A nanobody against Acinetobacter Atr26

The starting design was a nanobody (VHH) that sat against a patch of strands and loops on Atr26, from Acinetobacter, using all three CDRs and some framework. All structures and binding outcomes here came from computation, and none was measured.

Target sequence: MIRNIWDRIFWKSGINVKGNHVSLKRGVIFQKQNLVIENYVHLGPNYYIHAGGGVYIGKGTIIGPKLKIWTVNHDYSSMDILPYNKNVKKGSVEIGEGCWIGLNVSICPNVKIGNGVIIAMSSVVTKDIPDFAIIGGNPAKVIKYRYENEDQYLVLKNSISQEKFYGKKYF

Starting nanobody: QVQLVESGGALVQPGGSLRLSCAASGFTGPIRYMRWYRQAPGKEREWVAGMFVRYDSTSYEDSVKGRFTISRDDARNTVYLQMNSLKPEDTAVYYCNVFSKNDYWGQGTQVTVSS

A model of the two together, with the target as the first chain:
């Protein structure tokens, strides 16, 4: 009844949003205090994020619907108890600046995604991703880079440092 | 092995300042996310501040915003918590925390704010 109205009004409370030009849609976040969203970010609806290990979303990154991020794991190293023991392992997820993350992407614990990365829809990211890579698949692999030579790389790098972000202009 | 050592806790009067240190050693890779927590007597441990080290991106619990500042010294592998305008309700044991392959905590340092 009235409880749903309060949830709709206060669902953003406790999320560390850095700036006034962020397009943040509704989703589910566990341990919100450990999620930082920088300015000029769009986070599409229906995300499901466990931020207990720390989640960072860099300036100008645009993310489609149904993002999934998990930052915890279980310890399955024991042979005396299945499927895992009571120990919890955590690893932060860091998403760089100016990334484009497609619909329904999943990101595993302890992953650092560089700047200007493009992630194809429905990818599962299990390892660190270098700057300006275009990746896809499950597990996600580098398909190619956004640059073909050093000059193009430097243009991309300069665009990051000068904050030439879509969200800076339109959010 | 992995070690987090807090220091700098003391007895101070309201309105005073303290600087806490957390020295980290024994980690096999870069520390990505470091946090400060505190625990007052009879209360649950609460998050105070966090820092994403690579980006120098900091975040604070609402009641400490503007009064506390988290920072770091790469050369010393140390994270600091500068606490200004201290209030009696800031009285607690302060812990630093790193989550990596395991949940690592320091031993804590006592901060007491009293007349």
């Amino acid at each position: 009844m009235i409880r749903n109205i309060w949830d709709r009004i206060f669902w953003k409370s406790g999320i560390n949003v850095k700036g006034n030009h962020v397009s943040l849609k509704r989703g589910v976040i566990f341990q919100k205090q450990n999620l930082v969203i920088e300015n000029y970010v769009h986070l599409g609806p229906n995300y499901y994020i466990h931020a207990g290990g720390g989640v960072y979303i860099g300036k100008g990154t645009i993310i489609g619907p149904k993002l999934k991020i998990w930052t915890v794991n279980h310890d399955y190293s024991s042979m005396d108890i299945l499927p895992y023991n009571k120990n919890v392992k955590k690893g932060s997820v860091e998403i760089g600046e100016g990334c484009w993350i497609g619909l329904n992407v999943s990101i595993c614990p302890n992953v650092k995604i560089g700047n200007g990365v493009i992630i194809a829809m429905s990818s599962v990211v299990t390892k660190d991703i270098p700057d300006f890579a275009i990746i896809g698949g499950n597990p996600a692999k580098v398909i190619k880079y956004r640059y073909e030579n050093e000059d193009q790389y430097l243009v991309l790098k300069n665009s990051i440092s000068q904050e030439k972000f879509y969200g800076k202009k339109y959010f | 092995q992995v070690q987090l050592v807090e220091s700098g806790g003391a007895l101070v009067q309201p309105g005073g300042s303290l600087r806490l240190s957390c020295a980290a050693s024994g980690f096999t890779g870069p520390i990505r996310y470091m946090r400060w927590y505190r625990q007052a007597p009879g209360k649950e441990r609460e998050w105070v501040a966090g820092m994403f080290v690579r980006y120098d991106s900091t975040s604070y619990e609402d009641s400490v915003k503007g009064r506390f500042t988290i920072s770091r010294d790469d050369a010393r592998n140390t994270v600091y918590l500068q606490m200004n305008s201290l209030k009696p309700e800031d009285t607690a044991v302060y812990y630093c925390n790193v989550f990596s392959k395991n949940d690592y905590w320091g031993q804590g340092t006592q901060v007491t704010v009293s007349s």

Numbering is sequential along each chain, not by an antibody scheme. In CDR1, Tyr33 and Arg35 hydrogen-bonded to the target's Asn34, while Arg32 formed a salt bridge with its Asp128. CDR2 laid Phe52 and Tyr55 against the target's Tyr56 and nearby residues. Framework Trp47 rested on the target's Gln33, and Phe99 of CDR3 reached its Lys90. Each variant was a single nanobody mutation, compared with the best design up to then, the working design.

1. Thr58 to Ser, in CDR2, left the prediction essentially unchanged. Both residues hydrogen-bonded to the target's Lys18 through their backbone, so the threonine methyl group was probably dispensable. The starting sequence remained the working design.

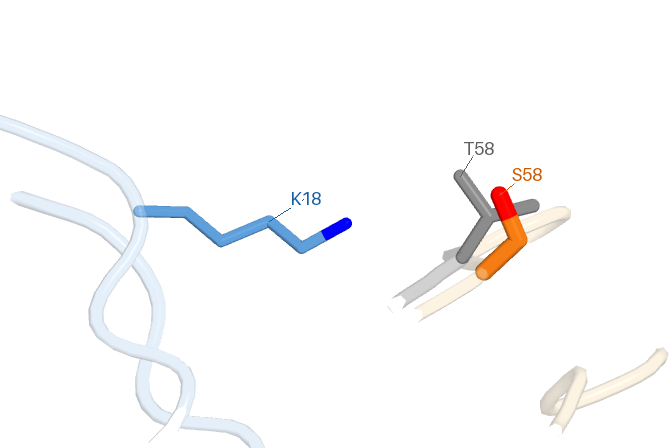
Thr58 to Ser beside the target's Lys18, with the old side chain in gray, the new one in orange and target residues in blue. Here and below, any dashes link polar atoms that lie close in one sampled model; the text counts only contacts that most of the models share.

2. Phe52 to Trp, also in CDR2, came out far behind in the prediction. The phenyl ring had lain against the target's Val36, Gly54, Val55 and Tyr56, whereas the tryptophan variant could not be placed reliably. The larger indole may not have fitted this site.

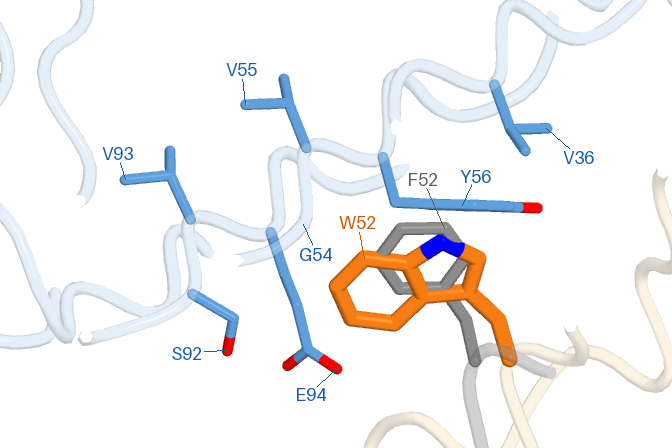
Phe52 to Trp, with the target's Val36, Gly54, Val55 and Tyr56.

3. With Tyr55 to His, the modelled interface held level. Histidine kept the packing against the target's Tyr56 and Glu94 and added a hydrogen bond to Glu94, while the nanobody's Arg32 gained packing against the target's Asn110. Either ring appeared to serve, and Tyr55 stayed.

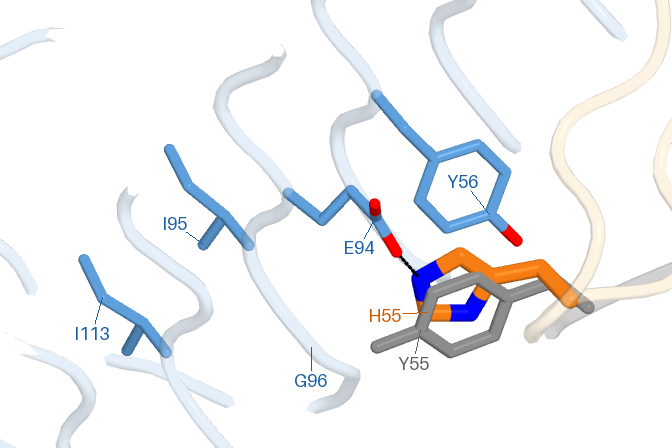
Tyr55 to His near the target's Tyr56 and Glu94.

4. Arg32 to Asn, in CDR1, made the modelled interface deteriorate sharply. Besides its salt bridge, arginine had packed against the target's Glu94 and hydrogen-bonded to its Asn110. A short, neutral amide cannot form an ion pair, but with no dependable pose for this variant, the cause remained uncertain.

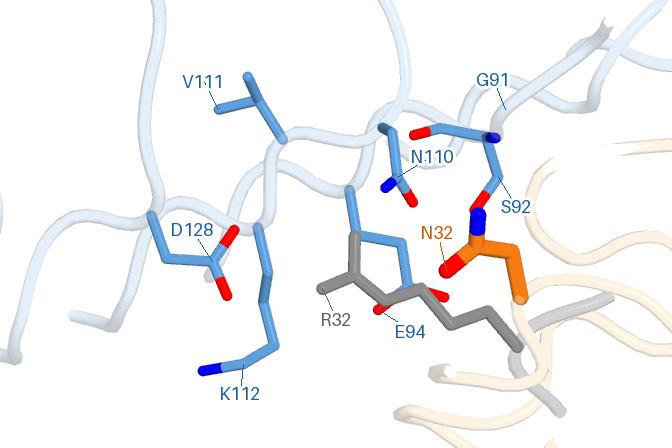
Arg32 to Asn, overlaid on the working design's pose, with the target's Glu94, Asn110 and Asp128.

5. Phe52 to Asn fell well behind in the prediction, and its position on the target was unresolved. A small polar side chain presumably could not replace the ring's broad nonpolar contact with the target's Val36 and Tyr56.

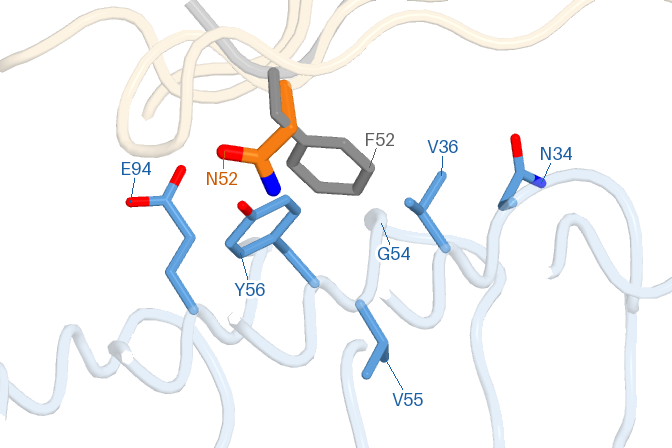
Phe52 to Asn, superimposed on the working design's pose, with the target's Val36 and Tyr56.

6. Tyr33 to Val, in CDR1, brought a large deterioration in the modelled interface. Tyrosine had hydrogen-bonded to the target's Asn34 and packed against Asn34, Gly53 and Gly54. Glycines leave backbone exposed, which suits a flat ring. Valine offers neither a ring nor a polar tip, and no convincing pose emerged.

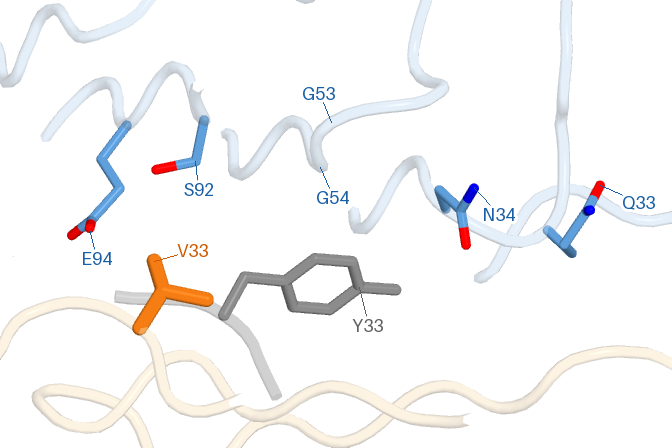
Tyr33 to Val, with the target's Asn34, Gly53 and Gly54.

7. Tyr33 to Gln came out behind in the prediction, again without a trustworthy pose. Glutamine can hydrogen-bond, but its flexible chain was probably a poor substitute for a ring lying on the target's glycines.

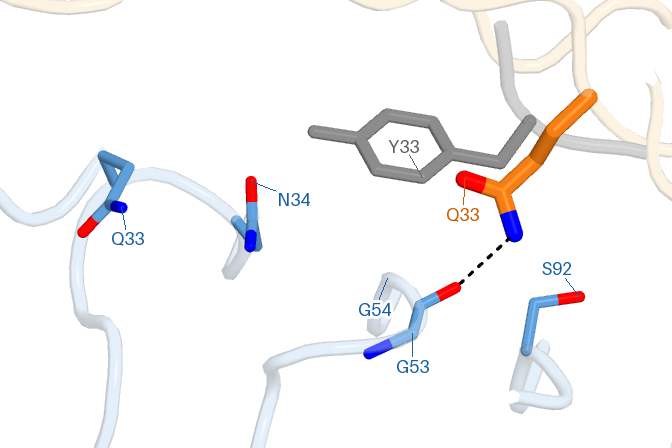
Tyr33 to Gln beside the target's Asn34, Gly53 and Gly54.

8. For Tyr33 to Phe, the modelled interface deteriorated severely and the binding mode became uncertain. Only the hydroxyl had been removed, which suggested that the hydrogen bond to the target's Asn34 mattered in addition to the ring.

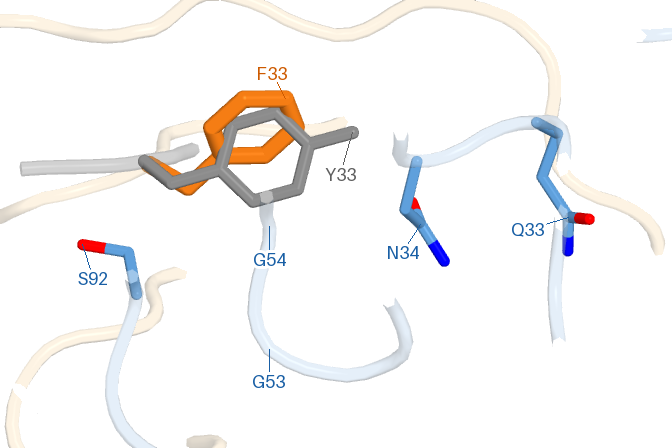
Tyr33 to Phe, laid over the working design's pose, with the target's Asn34, Gly53 and Gly54.

9. Ser59 to Arg, in CDR2, landed far behind in the prediction. Serine had sat against the target's Asn16, while the arginine variant had no reliable placement. A long cation may have been crowded there, or repelled by the target's nearby Lys18.

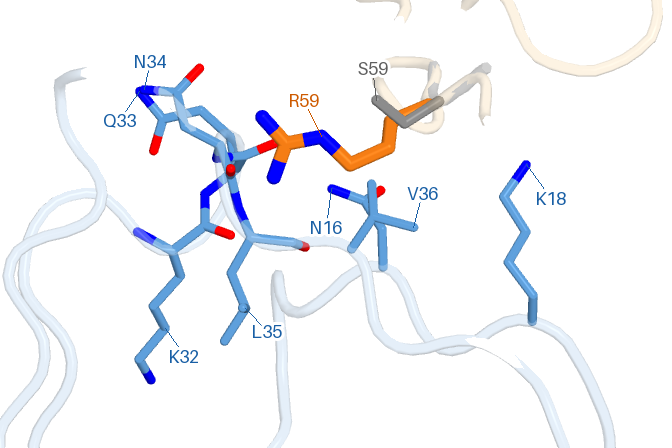
Ser59 to Arg, overlaid on the working design's pose, near the target's Asn16 and Lys18.

10. Tyr33 to Leu also left the modelled interface much poorer, with no credible pose. Leucine is neither flat nor able to hydrogen-bond through its side chain, so hydrophobic bulk alone seemed insufficient against the target's Asn34 and glycine loop. The working design was still the starting sequence.

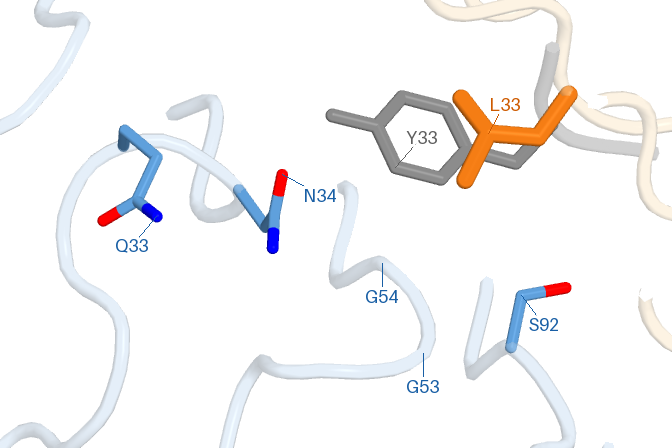
Tyr33 to Leu, with the target's Asn34, Gly53 and Gly54.

11. Phe99 to Ile, in CDR3, came out far ahead in the prediction. Phenylalanine had packed against the target's Gly52, Gly53 and Lys90, whereas isoleucine lay against its Gly91 and Ser92. The backbone of the nanobody's Lys101 now hydrogen-bonded to the target's Asn110, which lost its bond to the nanobody's Arg32, and Asp103 of CDR3 met the target's Lys90. The smaller, branched side chain may have let the whole loop settle more favorably. This became the working design.

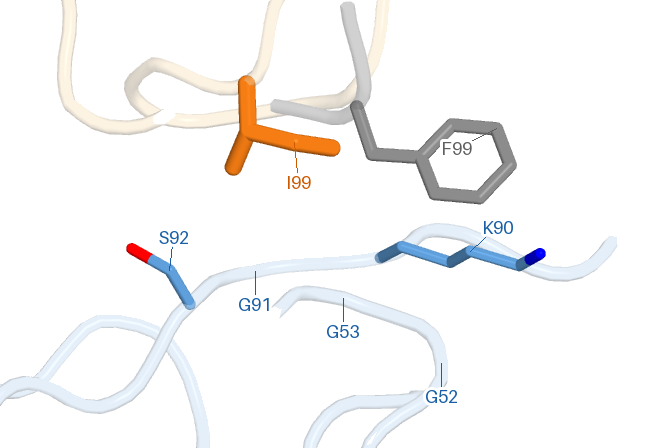
Phe99 to Ile among the target's Gly52, Gly53, Lys90, Gly91 and Ser92.

12. Phe52 to Tyr made the modelled interface deteriorate. Tyrosine kept most of the ring's packing and added hydrogen bonds to the backbone of the target's Asn34 and Val55, though it lost a contact phenylalanine now made with the target's Glu94. The contacts did not clearly explain the result. Taken with tryptophan and asparagine, it suggested a snug site that tolerated neither extra bulk nor polarity.

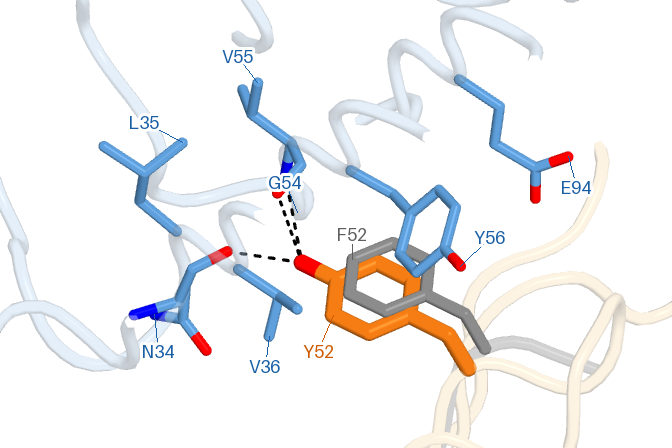
Phe52 to Tyr, with the target's Asn34, Val36, Val55, Tyr56 and Glu94.

13. Tyr33 to Phe, now tried alongside Ile99, came out behind in the prediction. This time the ring could be placed, still against the target's Asn34, Gly53 and Gly54, and the nanobody's Ile99 gained contact with the target's Lys90. The hydrogen bond to Asn34 was gone, however, strengthening the inference that the hydroxyl itself contributed.

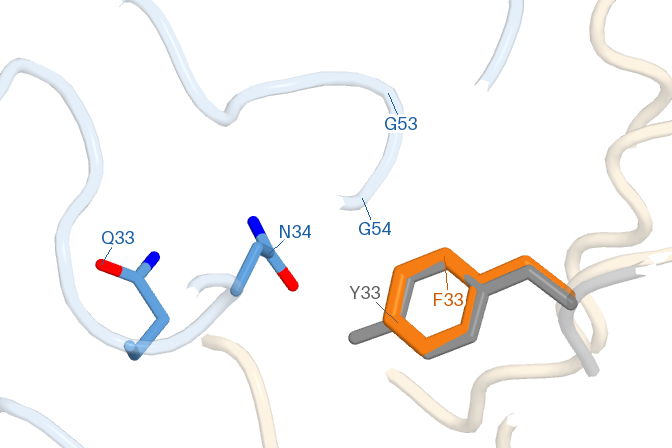
Tyr33 to Phe next to the target's Gln33, Asn34, Gly53 and Gly54.

14. With Asp103 to Glu, in CDR3, the modelled interface improved. Aspartate had only packed against the target's Lys90, while glutamate also formed a salt bridge with it. The extra methylene probably brought the carboxylate within reach of the lysine's amino group. The nanobody's Ile99 also picked up the target's Gly53. Glu103 joined Ile99 in the working design.

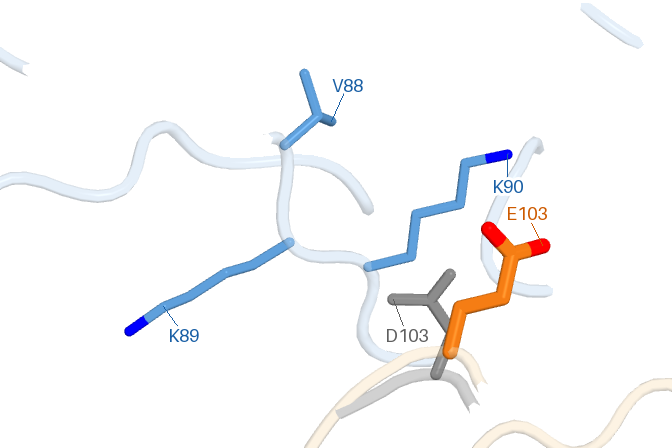
Asp103 to Glu, with the target's Val88, Lys89 and Lys90.

15. Lys101 to Gly, in CDR3, made no real difference to the prediction. The backbone hydrogen bond to the target's Asn110 disappeared, and glycine merely grazed that residue and Lys90. The nanobody's Asn102 exchanged its hydrogen bond to the Lys90 backbone for one between the two main chains, and Ile99 gained packing on Lys90, while the nanobody's Arg32 came near the like-charged Lys112 of the target. These shifts may have offset one another, and Lys101 was retained.

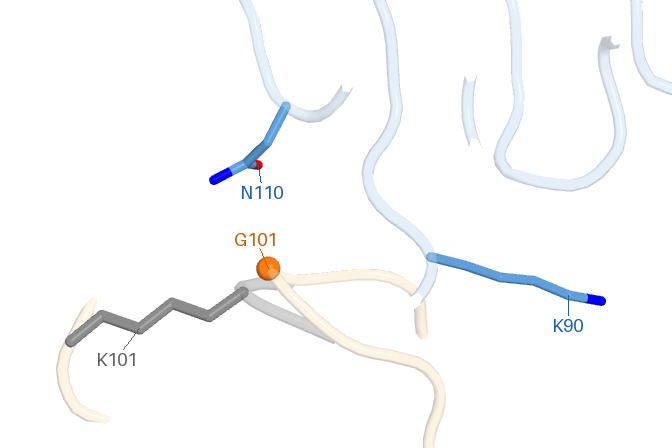
Lys101 to Gly near the target's Lys90 and Asn110.

16. Arg32 to Lys finished about level in the prediction. Lysine gave up the salt bridge to the target's Asp128 and only brushed its Ser92, Glu94 and Asn110. That bridge therefore seemed to contribute little at this stage, although the working design kept arginine.

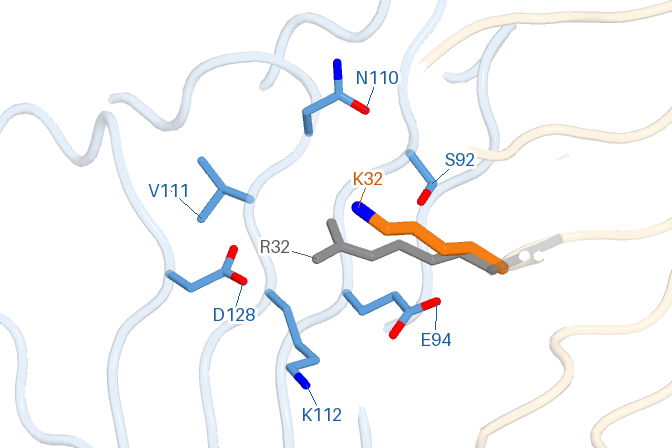
Arg32 to Lys, with the target's Ser92, Glu94, Asn110 and Asp128.

17. Arg32 to Asp came out ahead in the prediction and was carried forward. In place of arginine's contacts with the target's Glu94 and Asp128, aspartate packed against its Lys112 and formed a salt bridge there, despite lying near the like-charged Glu94. In CDR3, Ile99 traded the target's Ser92 for Lys90, and Asn102 gained a main-chain hydrogen bond to Lys90. Pairing with Lys112 plausibly explained the advantage, since arginine, lysine and asparagine all lack the necessary negative charge. Asparagine, though, was tried before CDR3 changed, so that comparison was indirect.

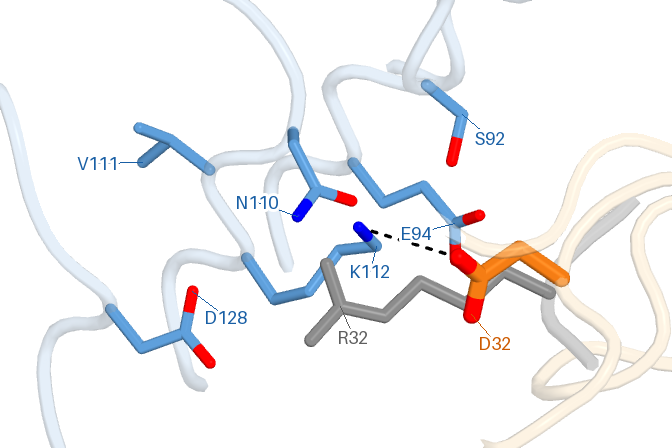
Arg32 to Asp, with the target's Glu94, Lys112 and Asp128.

The best design overall combined Arg32 to Asp, Phe99 to Ile and Asp103 to Glu. It came out far ahead of the start in the prediction, with a confidently modelled interface.

Final nanobody: QVQLVESGGALVQPGGSLRLSCAASGFTGPIDYMRWYRQAPGKEREWVAGMFVRYDSTSYEDSVKGRFTISRDDARNTVYLQMNSLKPEDTAVYYCNVISKNEYWGQGTQVTVSS

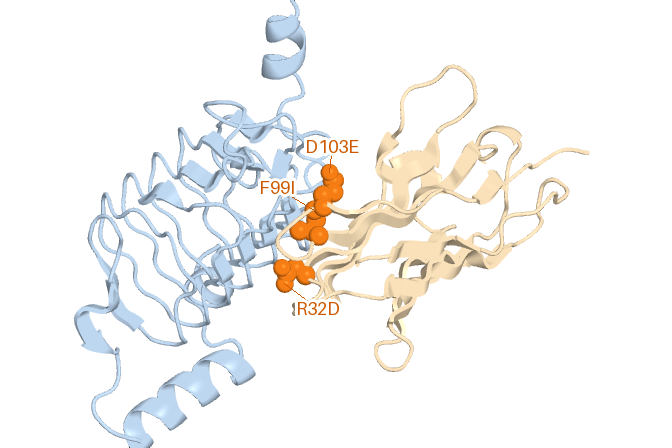
The whole final complex, with the target in pale blue, the nanobody in pale orange and the side chains that differ from the start as orange spheres.

The predictions favored a binder anchored by two particular rings: tyrosine at position 33, covering the target's Gly53 and Gly54 and hydrogen-bonding to its Asn34, and phenylalanine at 52, against its Val36 and Tyr56. Every replacement tried at either position fell behind, even when only a hydroxyl was removed or added.

Around that core, they favored isoleucine over phenylalanine at binder position 99 and acids matched to the target's lysines: aspartate at 32 for Lys112, and the longer glutamate at 103 for Lys90. Binder positions 55, 58 and 101 tolerated the changes tried. Arg35, Trp47, Arg54, Ser57 and Asn102 of the nanobody also contacted the target in the final model, but were never varied.

On this computed evidence, a binder should avoid disturbing Tyr33 or Phe52, putting arginine at 59 and, less certainly, putting asparagine at 32. Extra hydrogen bonds at 52 and 55 brought no predicted gain, so fit and well-placed charge appeared to be the better guides for this surface.